User: The target is a YbjN domain-containing protein from Lactobacillales.

Target sequence: MDSINKAFNELLLERSFPLKQENITGGIMYKGQMDFGTKTVPFAISLISEQDQGIAQLAFYSIAQCISEDQRIKWLHFINEWNDIYGTGYYLCLGRDNQVYMRYVLSVSEQSVEQIFRGVILGSTLVKQVVTEIEIQFSEN

Starting minibinder sequence: SMLEELFRVFDEPDDEKYYRDLRRFLKDNGIVIRPSEDDDPDSPTSKGERSIFGDEYDDSILKR

Predicted complex (target, then binder):
């Protein structure tokens, strides 16, 4: 285990914040899920490192699903406006499988792995806001 | 606002109080975060979906 992933693992253990782990090329993927009442969003942290520099990708999955081609333009418009309004570096995408998901990428060092943890927490609040806004704009009455 | 509250929690200099306040923040806002219990190989986390390091990834991005 590289020093950056070791530091992040120690942080997770110290804070009693366990995540399921899977080895990937160049690092470790940490897997979890977040619940917001009636909605569950799986997420993953892919922490790749080389020497003393690392890149962490946070991905928040299954925020919504575009179920029809007729709705596709509405989803793309929503996603573009969300990304434009929030200049936080977190961004929404509509994937090829019509899944709406959020992604955030940051560079880290052994001394800054706390920023990955904070990134998950901030991400959770942004995902909650997105879920709420979707419920307002995409009501199926 | 929820974001304003979170940033105040992040600014807490005492480590133990910081994590206690963070747990309270999550609870008060109805956010529950836990490890994946999903062993389904078709789940998004099991397939590594939406990774910038996925199967379309070229090692040249990392400058190997």
């Amino acid at each position: 285990m590289d020093s950056i992933n070791k530091a992040f693992n120690e942080l997770l253990l110290e804070r009693s914040f366990p995540l399921k782990q899977e080895n990937i090329t160049g690092g470790i993927m940490y897997k979890g899920q977040m619940d917001f009442g009636t909605k569950t969003v799986p997420f993953a942290i892919s922490l790749i490192s080389e020497q003393d520099q690392g890149i962490a990708q946070l991905a928040f999955y299954s925020i919504a699903q575009c179920i029809s081609e007729d709705q596709r333009i509405k989803w793309l418009h929503f996603i573009n406006e969300w990304n434009d309004i929030y200049g936080t570096g977190y961004y929404l995408c509509l994937g090829r499988d019509n899944q709406v998901y959020m992604r955030y990428v940051l560079s880290v060092s052994e001394q800054s792995v706390e920023q990955i943890f904070r990134g998950v927490i901030l991400g959770s609040t942004l995902v909650k806001q997105v879920v709420t806004e979707i419920e307002i704009q995409f009501s199926e009455n | 606002s929820m974001l304003e509250e979170l940033f105040r929690v992040f600014d807490e200099p005492d480590d133990e109080k910081y994590y206690r306040d963070l747990r309270r923040f999550l609870k008060d806002n109805g956010i529950v975060i836990r490890p994946s219990e999903d062993d389904d190989p078709d789940s998004p986390t099991s397939k590594g979906e939406r990774s910038i390091f996925g199967d379309e990834y070229d090692d040249s991005i990392l400058k190997r």

All structures and binding effects here are computed, not measured.

Tell me whether mutating the binder's asparagine 29 to tryptophan makes predicted binding better or worse.

Model: Neither; predicted binding looks about equal. Asn29, in the binder's second helix, hydrogen-bonds through its backbone to target Lys128. Tryptophan keeps that bond and rests against the lysine, while binder Tyr19 loses some contacts. The starting design remains the baseline.

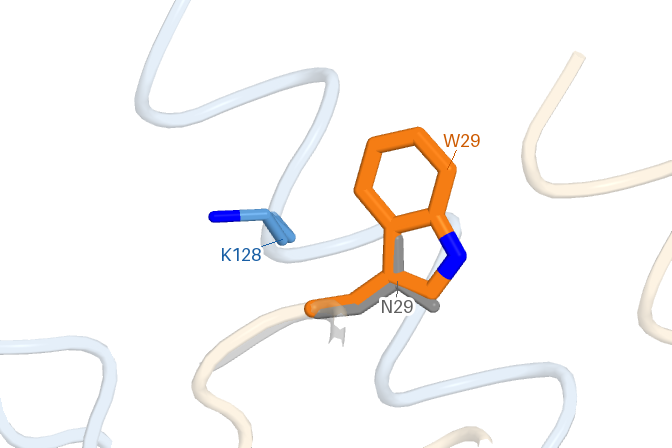
Asparagine 29 to tryptophan beside target Lys128, with the old side chain gray, the new one orange and the target blue. Dashes in these pictures mark polar contacts in a single prediction; the description keeps to bonds found in a majority of the models.

User: Is binding diminished in the tyrosine 18 to phenylalanine variant?

Model: No, predicted binding is enhanced. Tyr18, in the binder's second helix, hydrogen-bonds to target Glu114 and Arg118. Phenylalanine lacks the hydroxyl and loses both bonds, but still lies against Arg118. Those bonds appear dispensable, though the contacts do not explain the gain. This variant becomes the baseline.

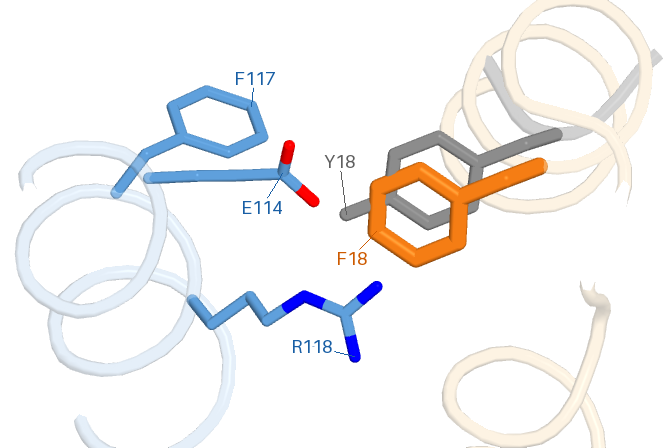
Tyrosine 18 to phenylalanine with target Glu114, Phe117 and Arg118.

User: What would you expect from arginine 23 to glutamate?

Model: Expect much weaker binding. Arg23, in the binder's second helix, donates a hydrogen bond to the backbone of target Arg15. With glutamate, the binder cannot be placed reliably on the target. Glutamate cannot donate that bond and also reverses the charge, either of which could be responsible. Arg23 stays.

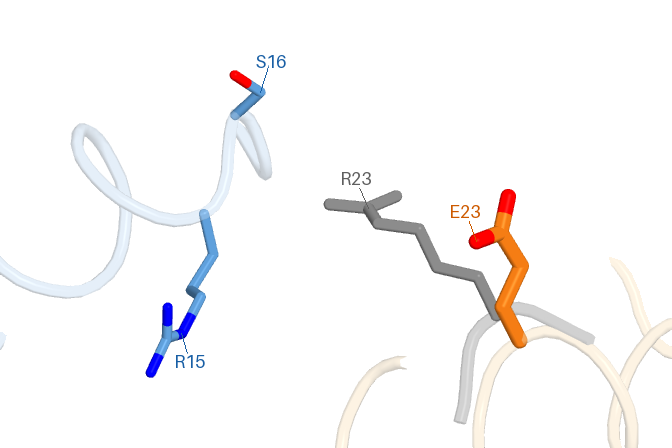
Arginine 23 to glutamate with target Arg15 and Ser16.

User: Is phenylalanine 18 to arginine, together with glycine 48 to tyrosine, predicted to strengthen or weaken binding?

Model: Neither; predicted binding stays about the same. Binder Arg18 forms a salt bridge with target Glu114 but sits near the target's positive Arg118. In the third helix, binder Tyr48 reaches target Tyr61, Gln99 and Tyr101, where glycine has no lasting contact. Meanwhile, binder Asp15 loses its salt bridge and Leu22 its hydrophobic contacts. Gains and losses may cancel, and neither mutation is kept.

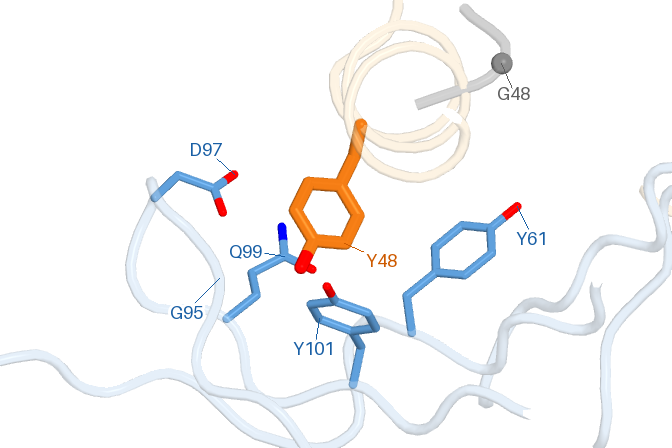
Glycine 48 to tyrosine near target Tyr61, Gln99 and Tyr101, with the old binder overlaid on the new pose.

User: Could tyrosine 57 to glycine cost the binder some grip?

Model: No, the modelled grip stays as before. Neither residue at this binder loop position keeps steady contact with the target, so the ring seems to contribute little. The baseline is unchanged.

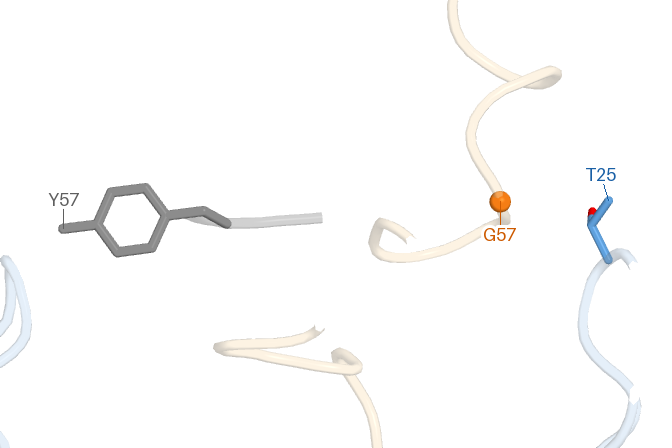
Tyrosine 57 to glycine near target Thr25, with the old binder overlaid on the new pose.

User: Tell me whether tyrosine 19 to methionine plus tyrosine 57 to histidine binds better or worse than the baseline.

Model: Better, by prediction. In the second helix, binder Met19 keeps tyrosine's contacts with target Arg15 and Phe117, and neighboring Phe18 now touches both as well. Binder His57, like the tyrosine it replaces, has no steady partner. Flexible methionine may let the helix settle more snugly, but it is not tested alone. Both mutations enter the baseline.

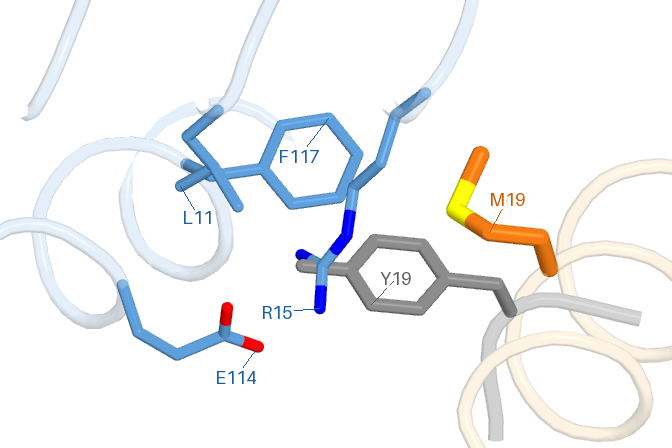
Tyrosine 19 to methionine with target Leu11, Arg15, Glu114 and Phe117.

User: Is binding diminished by aspartate 15 to glutamate with threonine 45 to aspartate?

Model: No, predicted binding is undiminished. Binder Glu15, in the second helix, preserves the negative charge and the salt bridge to target Arg15. In the third helix, binder Thr45 touches target Lys31, Pro42, Phe43 and Tyr61, whereas aspartate retains only Lys31. That lost packing apparently costs little in this pairing. Neither mutation is kept.

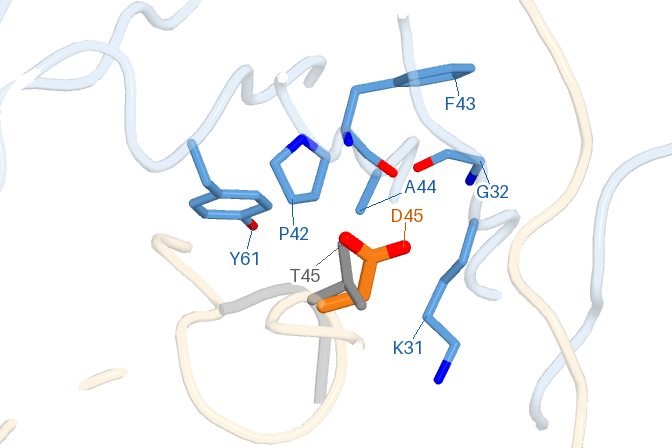
Threonine 45 to aspartate with target Lys31, Pro42, Phe43 and Tyr61.

User: What would you expect from aspartate 15 to serine with leucine 26 to alanine?

Model: Expect far weaker binding, with no dependable bound arrangement. In the baseline's second helix, Asp15 pairs with target Arg15 and Leu26 leans on target Ile121. Serine removes the charge and alanine removes hydrophobic bulk. Either loss, or both, could unseat the helix. The baseline stands.

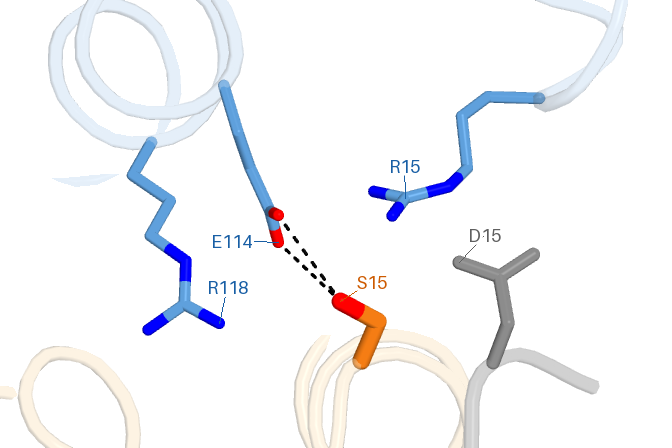
Aspartate 15 to serine with target Arg15, Glu114 and Arg118.

User: Is histidine 57 to methionine predicted to strengthen or weaken binding?

Model: Neither; predicted binding is about level. This binder loop position again makes no stable contact. Its tolerance hints that binder Met19 matters more in the earlier paired gain, without proving it. His57 stays.

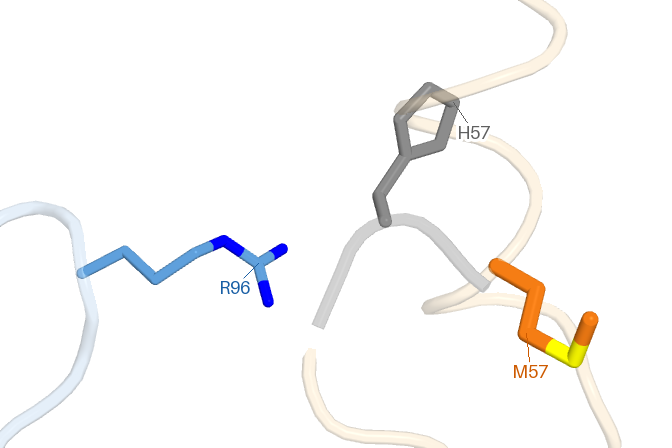
Histidine 57 to methionine near target Arg96.

User: Could isoleucine 52 to valine loosen the binder's grip?

Model: No, the computed grip holds. Ile52, in the binder's third helix, makes a backbone hydrogen bond to target Gln57 and sits against target Arg103 and Val105. The shorter valine only grazes Gln57 and Arg103, suggesting that close packing here is not essential. The baseline keeps isoleucine.

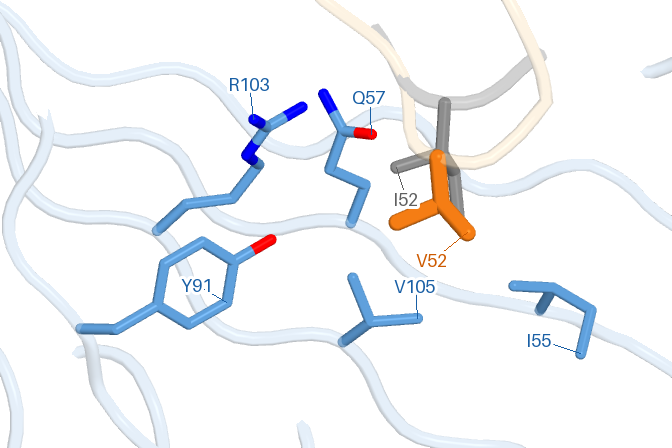
Isoleucine 52 to valine with target Gln57, Arg103 and Val105.

User: Tell me whether asparagine 29 to aspartate plus phenylalanine 53 to histidine leaves binding better or worse.

Model: Far worse in the prediction, which finds no convincing placement for the binder. Phe53, in the baseline's third helix, nestles against target Ser46, Ile48, Ile55 and Gln57, and the more polar histidine may suit that partly oily patch poorly. Aspartate could in principle keep binder Asn29's backbone bond to target Lys128, but it adds a charge. The effects cannot be separated, and both mutations are dropped.

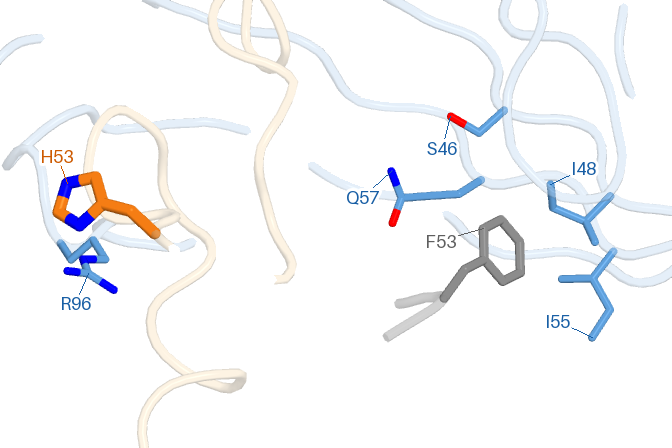
Phenylalanine 53 to histidine near target Ser46, Ile48, Ile55 and Gln57, with the variant overlaid on the earlier pose.

User: Is binding diminished in the serine 51 to arginine variant?

Model: No, it is predicted to be much the same. Ser51, in the binder's third helix, only brushes target Gln57. Arginine reaches target Arg96 and Asp97, but brings its positive charge close to that of Arg96, and binder Phe25 and Ile31 lose contacts. These changes may offset each other. Serine stays.

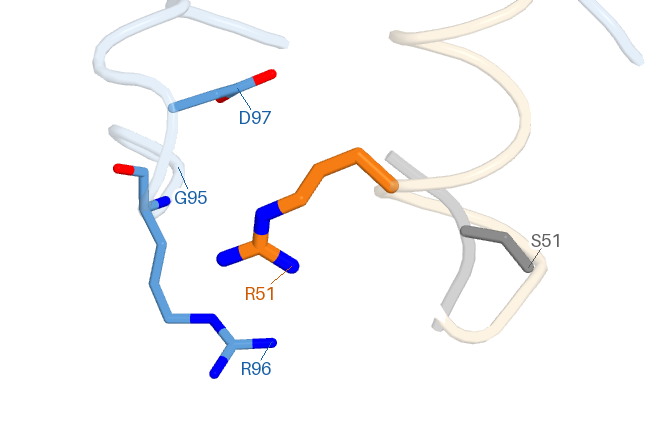
Serine 51 to arginine near target Arg96 and Asp97, with the old binder overlaid on the new pose.

User: What would you expect from valine 32 to glutamate with threonine 45 to aspartate?

Model: Expect roughly unchanged binding. Val32, in the binder's strand, pairs backbone to backbone with target Asp35. Glutamate keeps this bond despite the neighboring negative charges, plausibly because the pairing does not use the side chain. Binder Asp45 loses all of threonine's steady contacts, again at no evident cost. Neither mutation is kept.

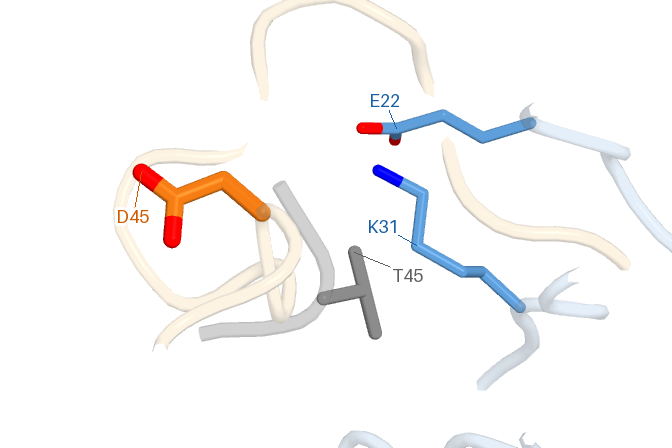
Threonine 45 to aspartate near target Glu22 and Lys31, with the old binder overlaid on the new pose.

User: Is serine 36 to leucine predicted to strengthen or weaken binding?

Model: Neither; predicted binding hardly moves. In the loop after the binder's strand, leucine trades serine's contact with target Lys20 for one with Gly32. The backbone bond to target Lys31 persists and may matter more than the side chain. Serine stays.

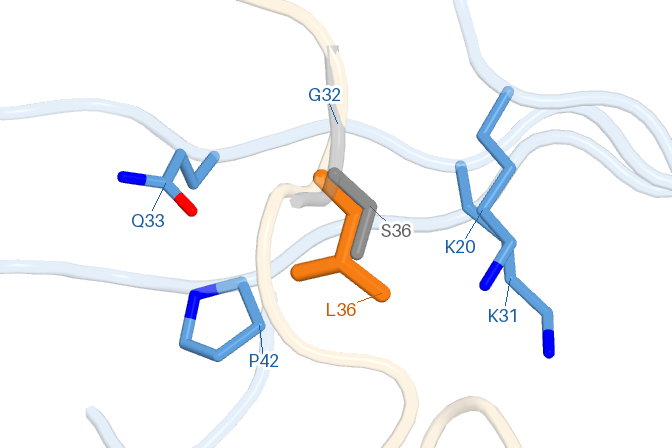
Serine 36 to leucine with target Lys20, Lys31 and Gly32.

User: Could glutamate 49 to phenylalanine cost the binder some grip?

Model: No, the predicted grip tightens. Glu49, in the baseline's third helix, has no steady partner. Phenylalanine settles against target Pro42, Phe43, Ala44, Ala59 and Tyr61, and binder Ser46 gains a hydrogen bond to target Lys31. Covering this largely nonpolar patch with an aromatic ring probably explains the gain. Phe49 joins the baseline.

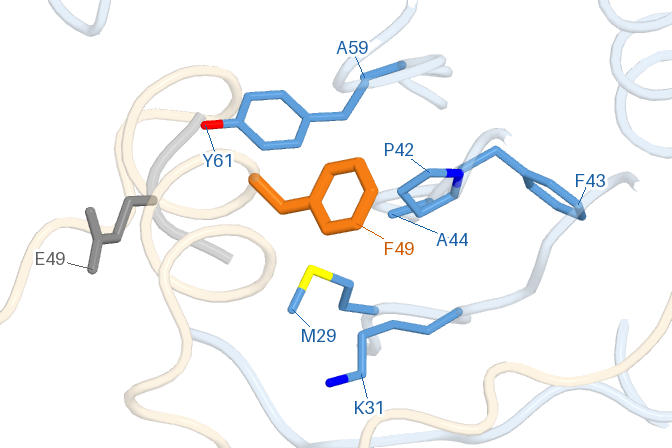
Glutamate 49 to phenylalanine near target Pro42, Phe43, Ala44, Ala59 and Tyr61, with the old binder overlaid on the new pose.

User: Tell me whether phenylalanine 10 to glutamine plus leucine 22 to phenylalanine binds better or worse.

Model: Much worse, by prediction. Phe10, in the binder's first helix, lies against target Arg118 and Ile121; glutamine still engages Arg118 but trades Ile121 for Leu122. In the second helix, binder Phe22 keeps leucine's contacts with target Phe117 and Ile121 and adds Phe17. Binder Met2 and Leu3 lose contacts. Lost hydrophobic cover, crowding by the new ring, or both may disturb the first helix. Neither mutation is kept.

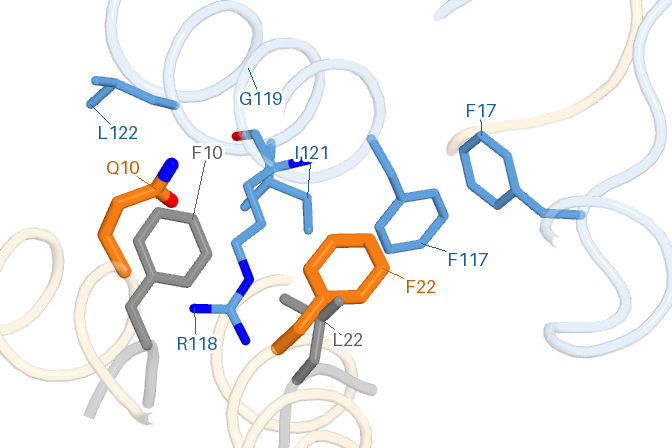
Phenylalanine 10 to glutamine and leucine 22 to phenylalanine with target Phe17, Phe117, Arg118, Ile121 and Leu122.

User: Is binding diminished in the arginine 34 to glycine variant?

Model: No, computed binding is undiminished. Glycine gives up binder Arg34's salt bridge to target Asp35 and its packing against target Gln33, but keeps the backbone bond to Gln33. This again suggests that the strand relies mainly on its backbone. Arginine stays.

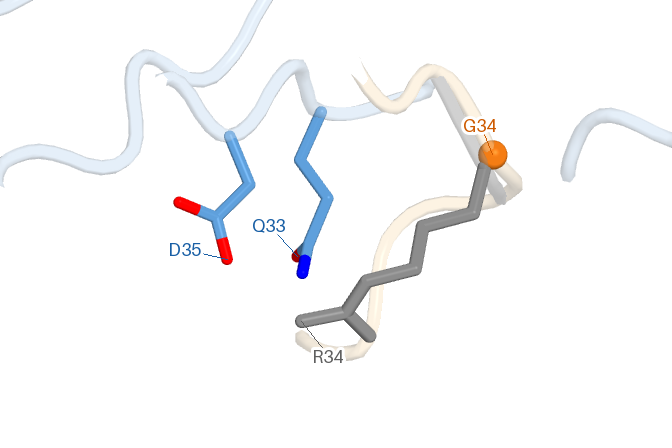
Arginine 34 to glycine with target Gln33 and Asp35.

User: What would you expect from aspartate 15 to asparagine?

Model: Expect about the same binding. Binder Asn15 replaces the salt bridge to target Arg15 with a hydrogen bond, so a neutral polar partner seems sufficient. Charge loss alone is therefore unlikely to explain the earlier serine and alanine result. The baseline keeps aspartate.

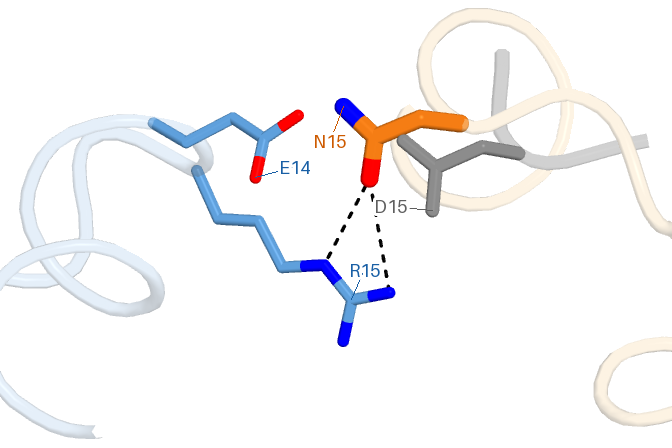
Aspartate 15 to asparagine with target Glu14 and Arg15.

User: Is aspartate 38 to glutamate predicted to strengthen or weaken binding?

Model: Neither; predicted binding stays level. Asp38, in a binder loop, only skims target Lys20 and Lys31, and glutamate makes no lasting contact, so there seems little to lose. Aspartate stays.

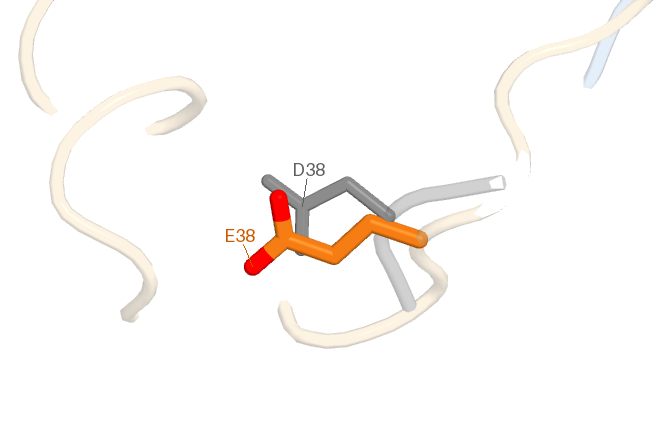
Aspartate 38 to glutamate, with no target residue close enough to be drawn.

User: Which design comes out best, and what does this target want from a binder?

Model: The best carries tyrosine 18 to phenylalanine, tyrosine 19 to methionine, glutamate 49 to phenylalanine and tyrosine 57 to histidine. It is predicted to bind far better than the start, with a confidently modelled interface.

Final sequence: SMLEELFRVFDEPDDEKFMRDLRRFLKDNGIVIRPSEDDDPDSPTSKGFRSIFGDEHDDSILKR

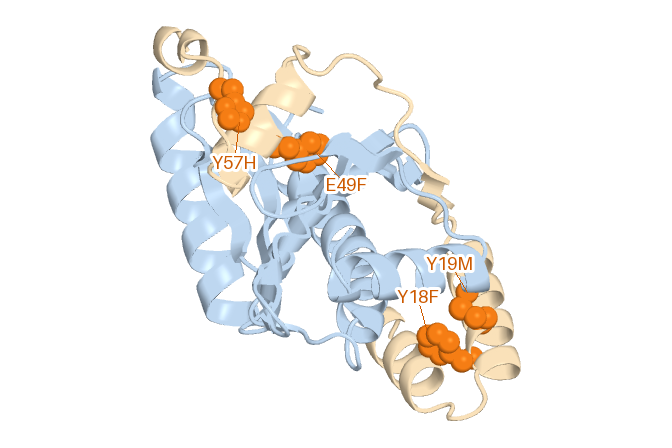
The whole final complex, with the target pale blue, the binder pale orange and side chains that differ from the start as orange spheres.

The predictions favor hydrophobic side chains in two areas. Binder Phe10, Phe18, Met19 and Leu22 cover the helical surface around target Arg15, Phe117, Arg118 and Ile121. Binder Phe49 and Phe53 cover the sheet around target Ala44 and Ala59. Between these areas, binder positions 32, 34 and 36 pair with the target's backbone and tolerate the substitutions tried. Beside target Arg15, the predictions favor arginine at binder position 23 and accept aspartate, glutamate or asparagine at 15.

They disfavor glutamate at binder position 23, as well as three pairs whose members are not tested separately: Ser15 with Ala26, Asp29 with His53, and Gln10 with Phe22. Extra bulk at binder positions 29, 36 or 51 brings no predicted benefit, whereas an aromatic ring at 49, facing a nonpolar patch, does.